A nanobody against a Rhizobium MIP18 family-like protein

We begin with a nanobody of 121 residues, modeled against a MIP18 family-like domain-containing protein from Rhizobium. Every structure and effect I describe comes from a prediction model, not from measurement, and real binding may differ.

Here is the target: MTTPQPITDSVVLLALRTIHDPEIGTDIVELGLIYQVEIQPDAAVRIVMTTTTRACPASAFIADAVRERLGTIPGIGRITVDLVYEPPWSPDMIGRLVA

And here is the starting design: QVQLQESGGGLVQAGGSLRLSCAASGTTLSTNATGWYRQAPGKEREFVAAIFRSGNPYYADSVKGRFTISRDNAKNTVYLQMNSLKPEDTAVYYCAVSVLDERLGKLIKYWGQGTQVTVSS

This is the structural model for those sequences.
């Protein structure tokens, strides 16, 4: 059993701020790409997110970076990353609240 | 208490220039994305430009090449230089900053009260 350190929205969001969108050159949280962070009692984490353009090689890269980065958090459980494109990303989402 | 104060708006002839300022207190603009938005009568608020923590700018297509966003970290102020103004740029311009609230685990967006820009033809 790993440490019982709590996995919180803040812990997850701070970790995600280390991942940059290669096209625009800023982190995926600041850019508004993270739509939802869901944390289960067993420390399983689900990320609902988008990319600035649909179905490009950068999309798979960013999703993989999210899985890898969250996987390094002590005590984290199963990680699910759902790439969605509804609603499509727009610049109005820059700095939006994460639900 | 995060506060943003816009200034620099006014009436200008088409083709003219204005420089908007957004002075912040209660947060440090260099550690957060800061953006400019505008709302014309009868329209929804729309994105104009942002400057990220890195200093990299991002612009709406409608203003690229005419507007320049910049930040003065010493004055904790973000600027929007608006050149080649057109009547369709007429709007109330707002600055906004998104701040990570670690206690709540959320990004919170703060808005200024706005400054009117009117471009006459």
């Amino acid at each position: 059993m790993t440490t019982p350190q709590p996995i919180t929205d803040s812990v997850v969001l701070l970790a995600l701020r280390t991942i940059h969108d290669p096209e625009i050159g800023t982190d995926i949280v600041e850019l508004g790409l993270i739509y939802q962070v869901e944390i289960q009692p067993d420390a399983a984490v689900r990320i609902v997110m988008t990319t600035t353009t649909r179905a490009c090689p950068a999309s798979a890269f960013i999703a993989d970076a999210v899985r890898e980065r969250l996987g390094t958090i002590p005590g984290i459980g199963r990680i699910t990353v759902d790439l969605v494109y509804e609603p499509p990303w727009s610049p109005d989402m820059i700095g939006r609240l994460v639900a | 208490q995060v506060q943003l104060q816009e200034s620099g708006g006014g009436l200008v002839q088409a083709g003219g220039s204005l420089r908007l300022s957004c002075a912040a207190s209660g947060t440090t603009l260099s550690t957060n994305a800061t953006g400019w938005y505008r709302q014309a009568p009868g329209k929804e608020r729309e994105f104009v430009a942002a400057i990220f923590r890195s200093g990299n700018p991002y612009y709406a297509d409608s203003v690229k090449g005419r507007f320049t966003i910049s930040r003065d970290n010493a004055k904790n102020t973000v600027y929007l230089q608006m050149n080649s103004l057109k009547p369709e740029d007429t709007a109330v311009y707002y600055c906004a900053v998104s701040v990570l609230d670690e206690r709540l685990g959320k990004l919170i967006k703060y808005w200024g009260q706005g400054t009117q820009v009117t471009v006459s033809s």

Numbering runs sequentially along each chain, with no antibody scheme. The binder's framework and CDR2 gather around the target's Ile94, which touches Phe47, Ala50, Phe52 and Tyr58. Binder residues Ala33 and Arg53 meet the target's Glu30, while CDR3 reaches the target's Leu14 and Val29 and the loop from Ile94 to Leu97. Each mutant carries one swap in the binder and is compared with the parent sequence, meaning the best design so far.

We start with Arg53 to Ser, in CDR2, and the predicted advantage in binding goes to the mutant. The arginine forms salt bridges with the target's Asp27 and Glu30, but also sits near the positive charge of its Arg17. Serine keeps the backbone hydrogen bond to Glu30 and adds one from its side chain. Elsewhere, the binder's Thr31 and Asn56 gain hydrogen bonds to the target's Arg17 and Gly25. Relief from repulsion and a closer fit may outweigh the lost salt bridges. We carry Ser53 forward.

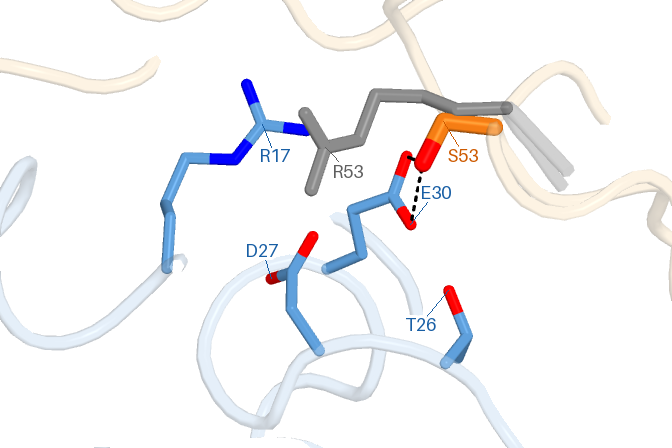
Arg53 to Ser, with the old side chain in gray, the new one in orange, and the target's Arg17, Thr26, Asp27 and Glu30 in blue. The close-ups each come from a single predicted structure, whose polar contacts are dashed; the discussion ignores those that don't recur across predictions.

With Ile108 to Val, in CDR3, predicted binding is equivalent to that of the parent sequence. Both side chains only graze the target's Leu97, so the extra carbon seems to contribute little. Ile108 stays.

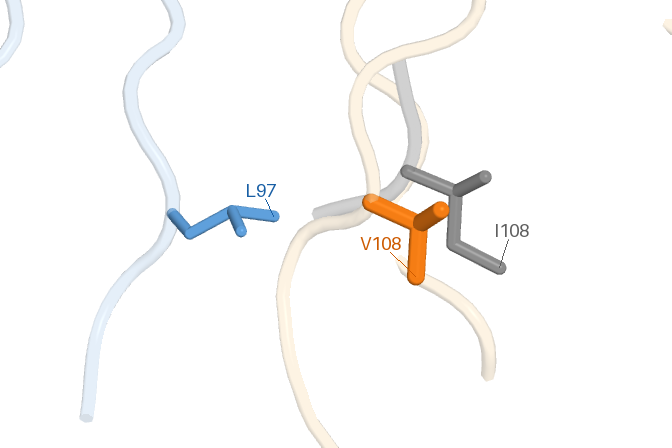
Ile108 to Val, beside the target's Leu97.

Here is the binder carrying Lys106 to Arg, also in CDR3, and it is expected to match the parent sequence. The positive charge is preserved, and either residue just brushes the target's Val98. We keep the lysine.

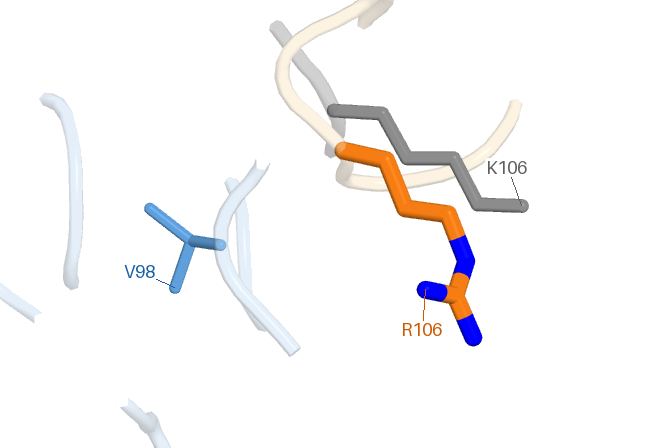
Lys106 to Arg, beside the target's Val98.

The modeled complex suggests that Thr31 to Asp, in CDR1, tightens binding. Both residues hydrogen-bond to the target's Arg17 through their backbone, so the contacts alone don't explain the gain. A negative charge in the neighborhood of that arginine could help, although no salt bridge appears. Asp31 joins Ser53 in the parent sequence.

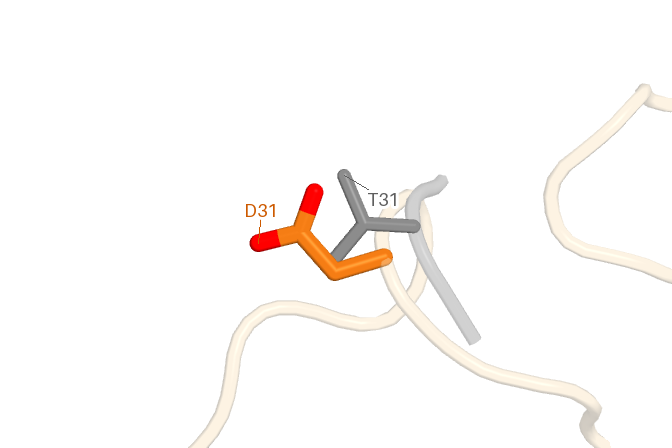
Thr31 to Asp, with no target residue close enough to be drawn.

With Ser98 to Gly, in CDR3, the predicted interaction is essentially unaffected. The serine rests against the target's Gly95 and hydrogen-bonds to its backbone, whereas glycine hardly reaches it. That bond appears dispensable, perhaps because water can take its place. Ser98 remains.

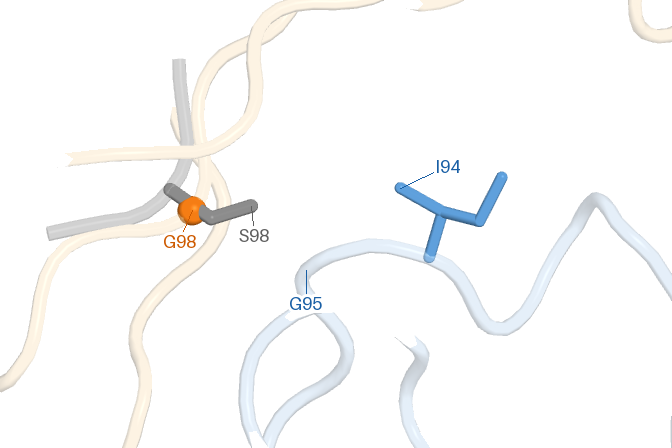
Ser98 to Gly, near the target's Ile94 and Gly95.

My read of the prediction for Asn56 to Gly, in CDR2, is a probable loss in affinity. The asparagine hydrogen-bonds to the backbone of the target's Ile24 and Gly25, and glycine makes no lasting contact. The binder's Ala33 picks up a backbone bond to the target's Glu30, apparently too little to compensate. An amide side chain is a natural partner for exposed loop backbone, and we keep it.

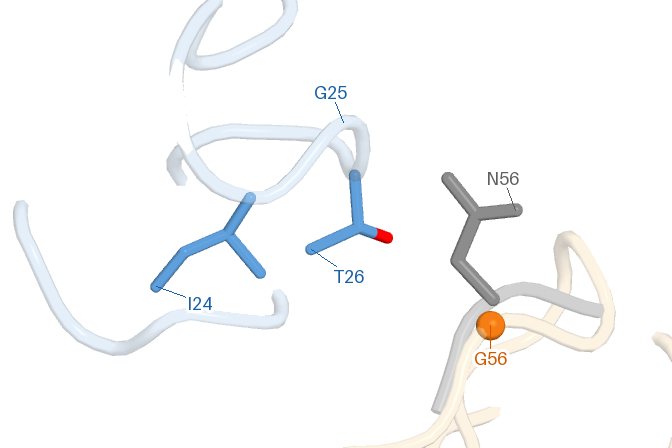
Asn56 to Gly, by the target's Ile24, Gly25 and Thr26.

For Leu100 to Val, in CDR3, the parent sequence has a large predicted advantage. Leucine lies against the target's helical Leu13 and Leu14, while the shorter valine only skims Ser10 and Leu14. The binder's Glu102 also loses its backbone hydrogen bond to that Ser10, though binder residues Ala33 and Tyr37 gain bonds to the target's Glu30 and Ile94. I infer that this hydrophobic patch calls for reach as well as a nonpolar side chain. Leu100 stays.

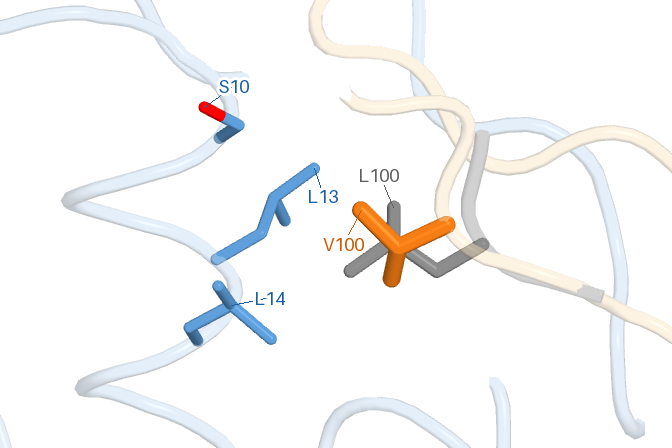
Leu100 to Val, facing the target's Ser10, Leu13 and Leu14.

Now Ala33 to Val, in CDR1, where predicted binding is much stronger than for the parent sequence. Alanine and valine both sit against the target's Glu30, so no new partner accounts for the change. The two added methyl groups may fill spare room or steady the binder's loop, but that is an inference. We take Val33 forward along with Asp31 and Ser53.

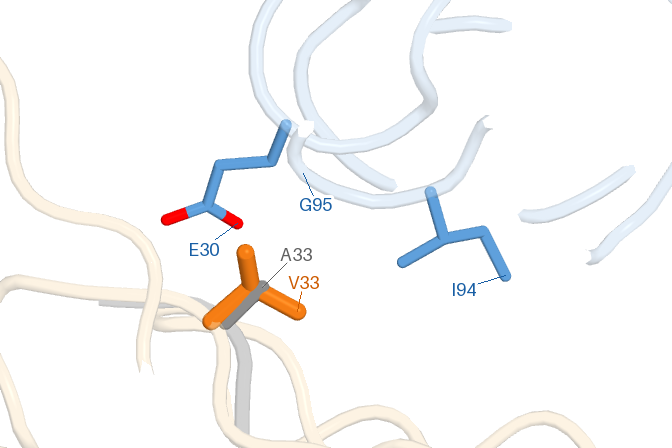
Ala33 to Val, with the target's Glu30, Ile94 and Gly95.

The binder carrying Tyr58 to Arg, in CDR2, is predicted to fall far short of the parent sequence. The tyrosine lies against a nonpolar cluster on the target, made of Ile24, Trp89, Pro91 and Ile94. Arginine holds on to only Trp89 and Ile94, and the binder's Leu107 loses contact with the target's Arg96. A flexible, charged chain is probably a poor substitute for a broad ring here. Tyr58 is retained.

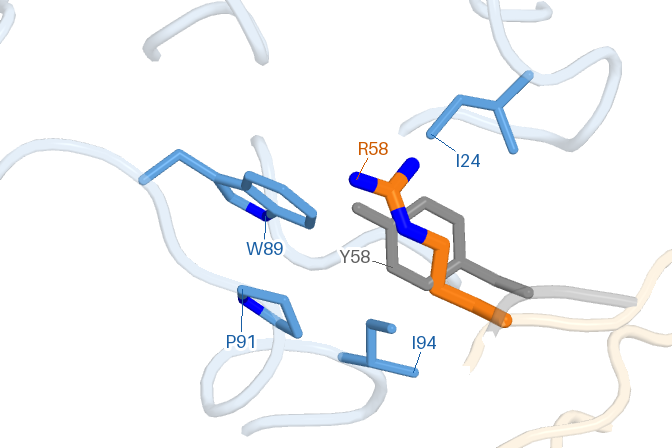
Tyr58 to Arg, among the target's Ile24, Trp89, Pro91 and Ile94.

The model suggests that Gly105 to Val, in CDR3, loosens binding. Glycine lightly touches the target's Asp9, Ser10 and Leu13. Valine presses on Asp9, and the backbone bond from the binder's Glu102 to the target's Ser10 disappears. The added bulk may nudge the loop off the helix, so glycine stays.

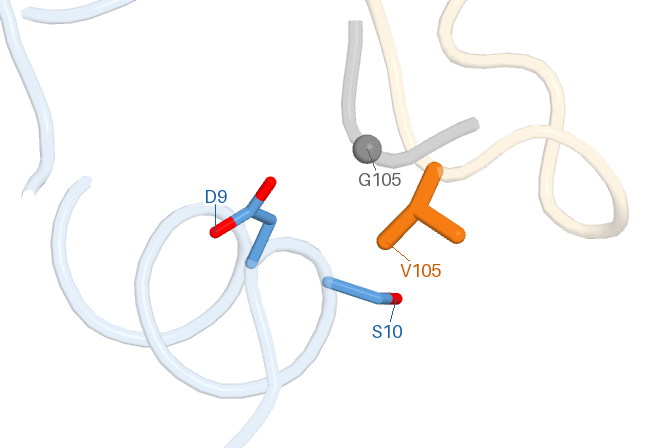
Gly105 to Val, beside the target's Asp9 and Ser10.

The computed interaction is about the same with Lys109 to Gln, in CDR3. Lysine hydrogen-bonds to the backbone of the target's Ile94, while glutamine makes only glancing contact with Ile94, Gly95 and Arg96. Neither the bond nor the charge seems essential. The parent sequence stands.

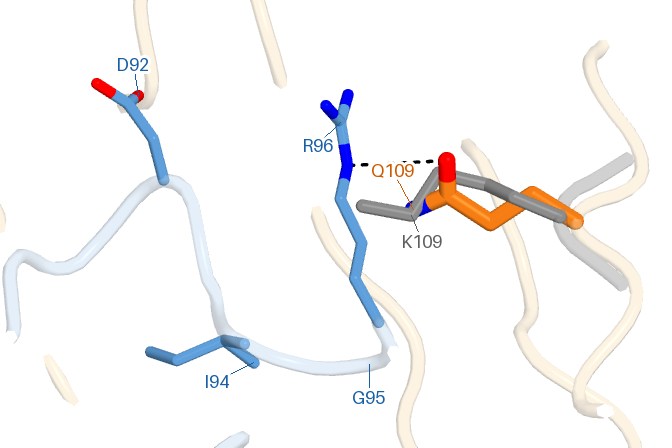
Lys109 to Gln, near the target's Asp92, Ile94, Gly95 and Arg96.

For Tyr58 to Gly, I read the prediction as a large loss in affinity. Glycine gives up the ring's contacts with the target's Ile24, Trp89, Pro91 and Ile94. The binder's Leu107 again parts from the target's Arg96, and a contact gained between the binder's Phe47 and the target's Asp92 does not make up for it. Together with the arginine mutant, this suggests that the ring's coverage of the cluster is what matters. We keep Tyr58.

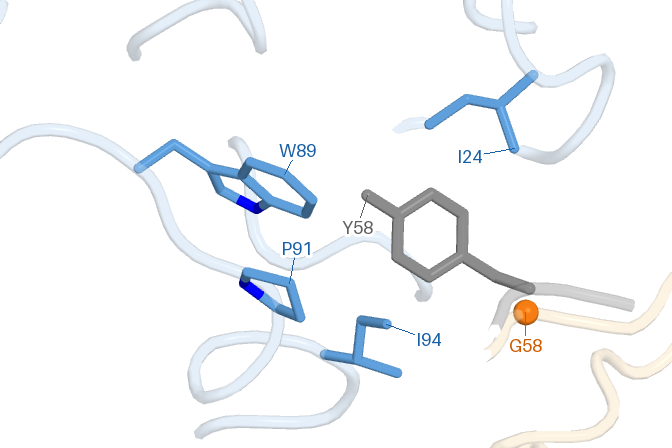
Tyr58 to Gly, with the target's Ile24, Trp89, Pro91 and Ile94.

Asp101 to Gln, in CDR3, gives a predicted tie with the parent sequence. Aspartate has no consistent partner on the target, and glutamine scarcely reaches its Ser10. The position probably faces mostly solvent, and we leave it alone.

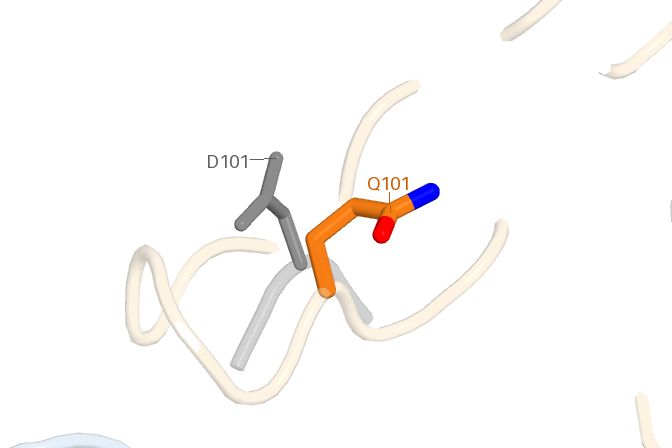
Asp101 to Gln, with no target residue near enough to appear.

Ser54 to Asn, in CDR2, comes out equivalent in predicted binding. Serine brushes the target's Gly25 and Thr26, and asparagine forms a hydrogen bond to the Gly25 backbone. A new bond must repay the cost of displacing water, and this one may only break even. Ser54 stays.

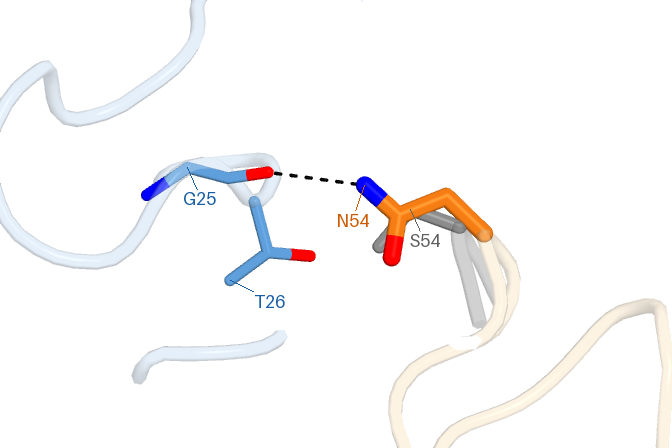
Ser54 to Asn, beside the target's Gly25 and Thr26.

Here is Glu102 to Phe, in CDR3, which is expected to bind about as well as the parent sequence. The glutamate rests on the target's Leu14, while the ring rests on its Ser10. Both keep the backbone hydrogen bond to Ser10, which may count for more than the side chain does. We stay with Glu102.

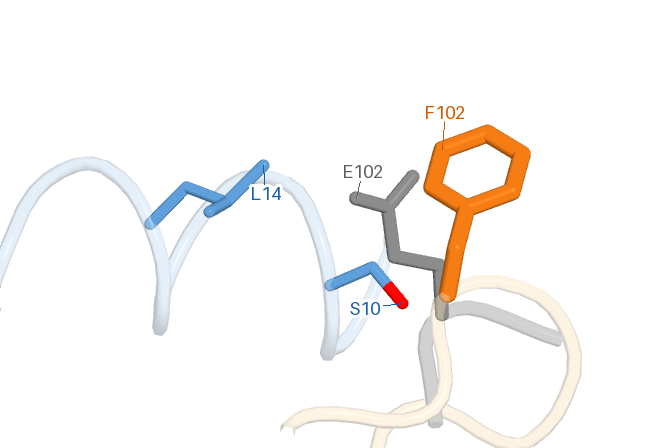
Glu102 to Phe, by the target's Ser10 and Leu14.

In the modeled complex, Gly105 to Arg weakens binding. In place of glycine's light contacts with the target's Asp9, Ser10 and Leu13, arginine leans on its Thr8. The binder's Glu102 loses its bond to Ser10, and its Leu107 comes away from the target's Val29 and Arg96. Valine and arginine differ in chemistry yet break the same bond, suggesting that the loop needs glycine's small size or backbone freedom. Gly105 remains.

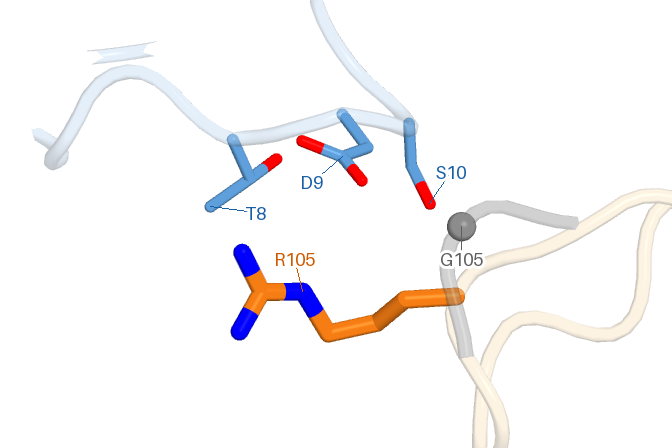
Gly105 to Arg, near the target's Thr8, Asp9 and Ser10.

With Glu102 to Tyr, the predicted interaction is essentially unchanged. Like glutamate, tyrosine lies on the target's Leu14 and bonds through its backbone to Ser10, and the binder's Gly105 adds a backbone bond to that same serine. An acid and both aromatics fare alike, so this position looks tolerant. The parent sequence is kept.

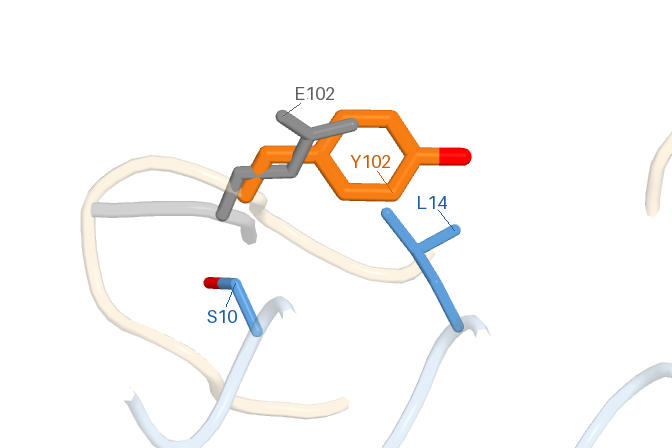
Glu102 to Tyr, with the target's Ser10 and Leu14.

My read on Phe52 to Tyr, in CDR2, is a large predicted loss in affinity. Phenylalanine nestles among the target's Thr26, Glu30, Leu31 and Ile94. With tyrosine, the model cannot place the binder reliably, so I can't describe new contacts. The added hydroxyl may lack room or a hydrogen-bonding partner, but that remains a guess. Phe52 stays.

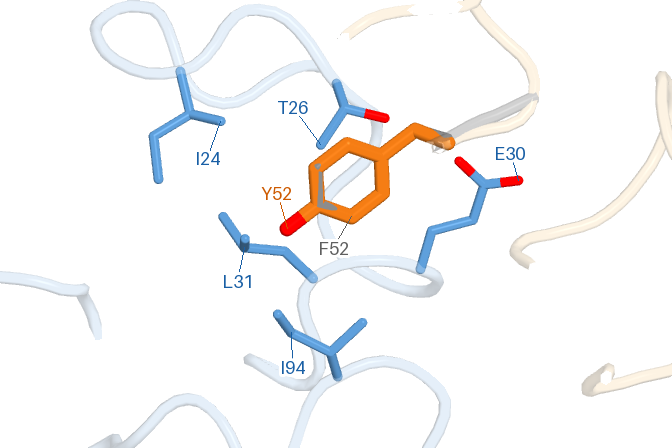
Phe52 to Tyr, with the target's Ile24, Thr26, Glu30, Leu31 and Ile94.

The best design overall therefore carries Thr31 to Asp, Ala33 to Val and Arg53 to Ser. It is predicted to bind far better than the starting design, and its interface is modeled with confidence.

Here is its sequence: QVQLQESGGGLVQAGGSLRLSCAASGTTLSDNVTGWYRQAPGKEREFVAAIFSSGNPYYADSVKGRFTISRDNAKNTVYLQMNSLKPEDTAVYYCAVSVLDERLGKLIKYWGQGTQVTVSS

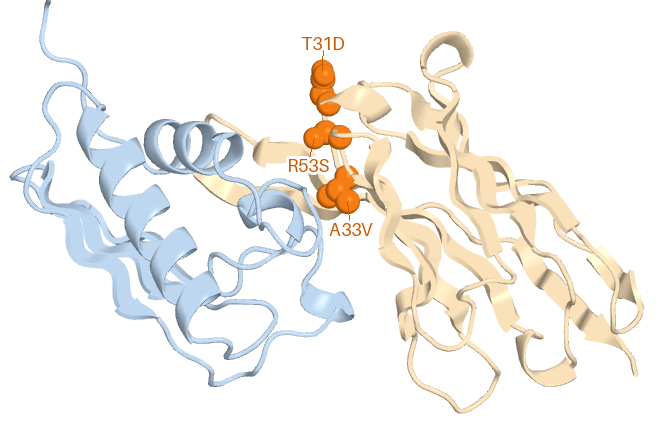
The whole final complex, with the target in pale blue, the binder in pale orange, and the side chains that differ from the start as orange spheres.

So what does this target want from a binder? The predictions favor a nonpolar core, with the binder's Phe52 against the target's Leu31 and Ile94, and its Tyr58 spread over Ile24, Trp89, Pro91 and Ile94. The binder's Phe47 and Ala50 also touch that Ile94, though neither is varied here. Around the target's Arg17 and Glu30, the predictions favor valine at binder position 33, a small polar serine at 53 and aspartate at 31. They also favor Asn56 for bonding to the target's loop backbone, and Leu100 for reaching the leucines of its helix, with Gly105 apparently letting CDR3 lie close.

The things to avoid, in these predictions, are a hydroxyl on the ring at binder position 52, a long positive side chain at 53, removing the amide at 56 or the ring at 58, shortening 100, and adding bulk at 105. Binder positions 54, 98, 101, 102, 106, 108 and 109 tolerate the swaps tried, and there a hydrogen bond more or less makes little predicted difference.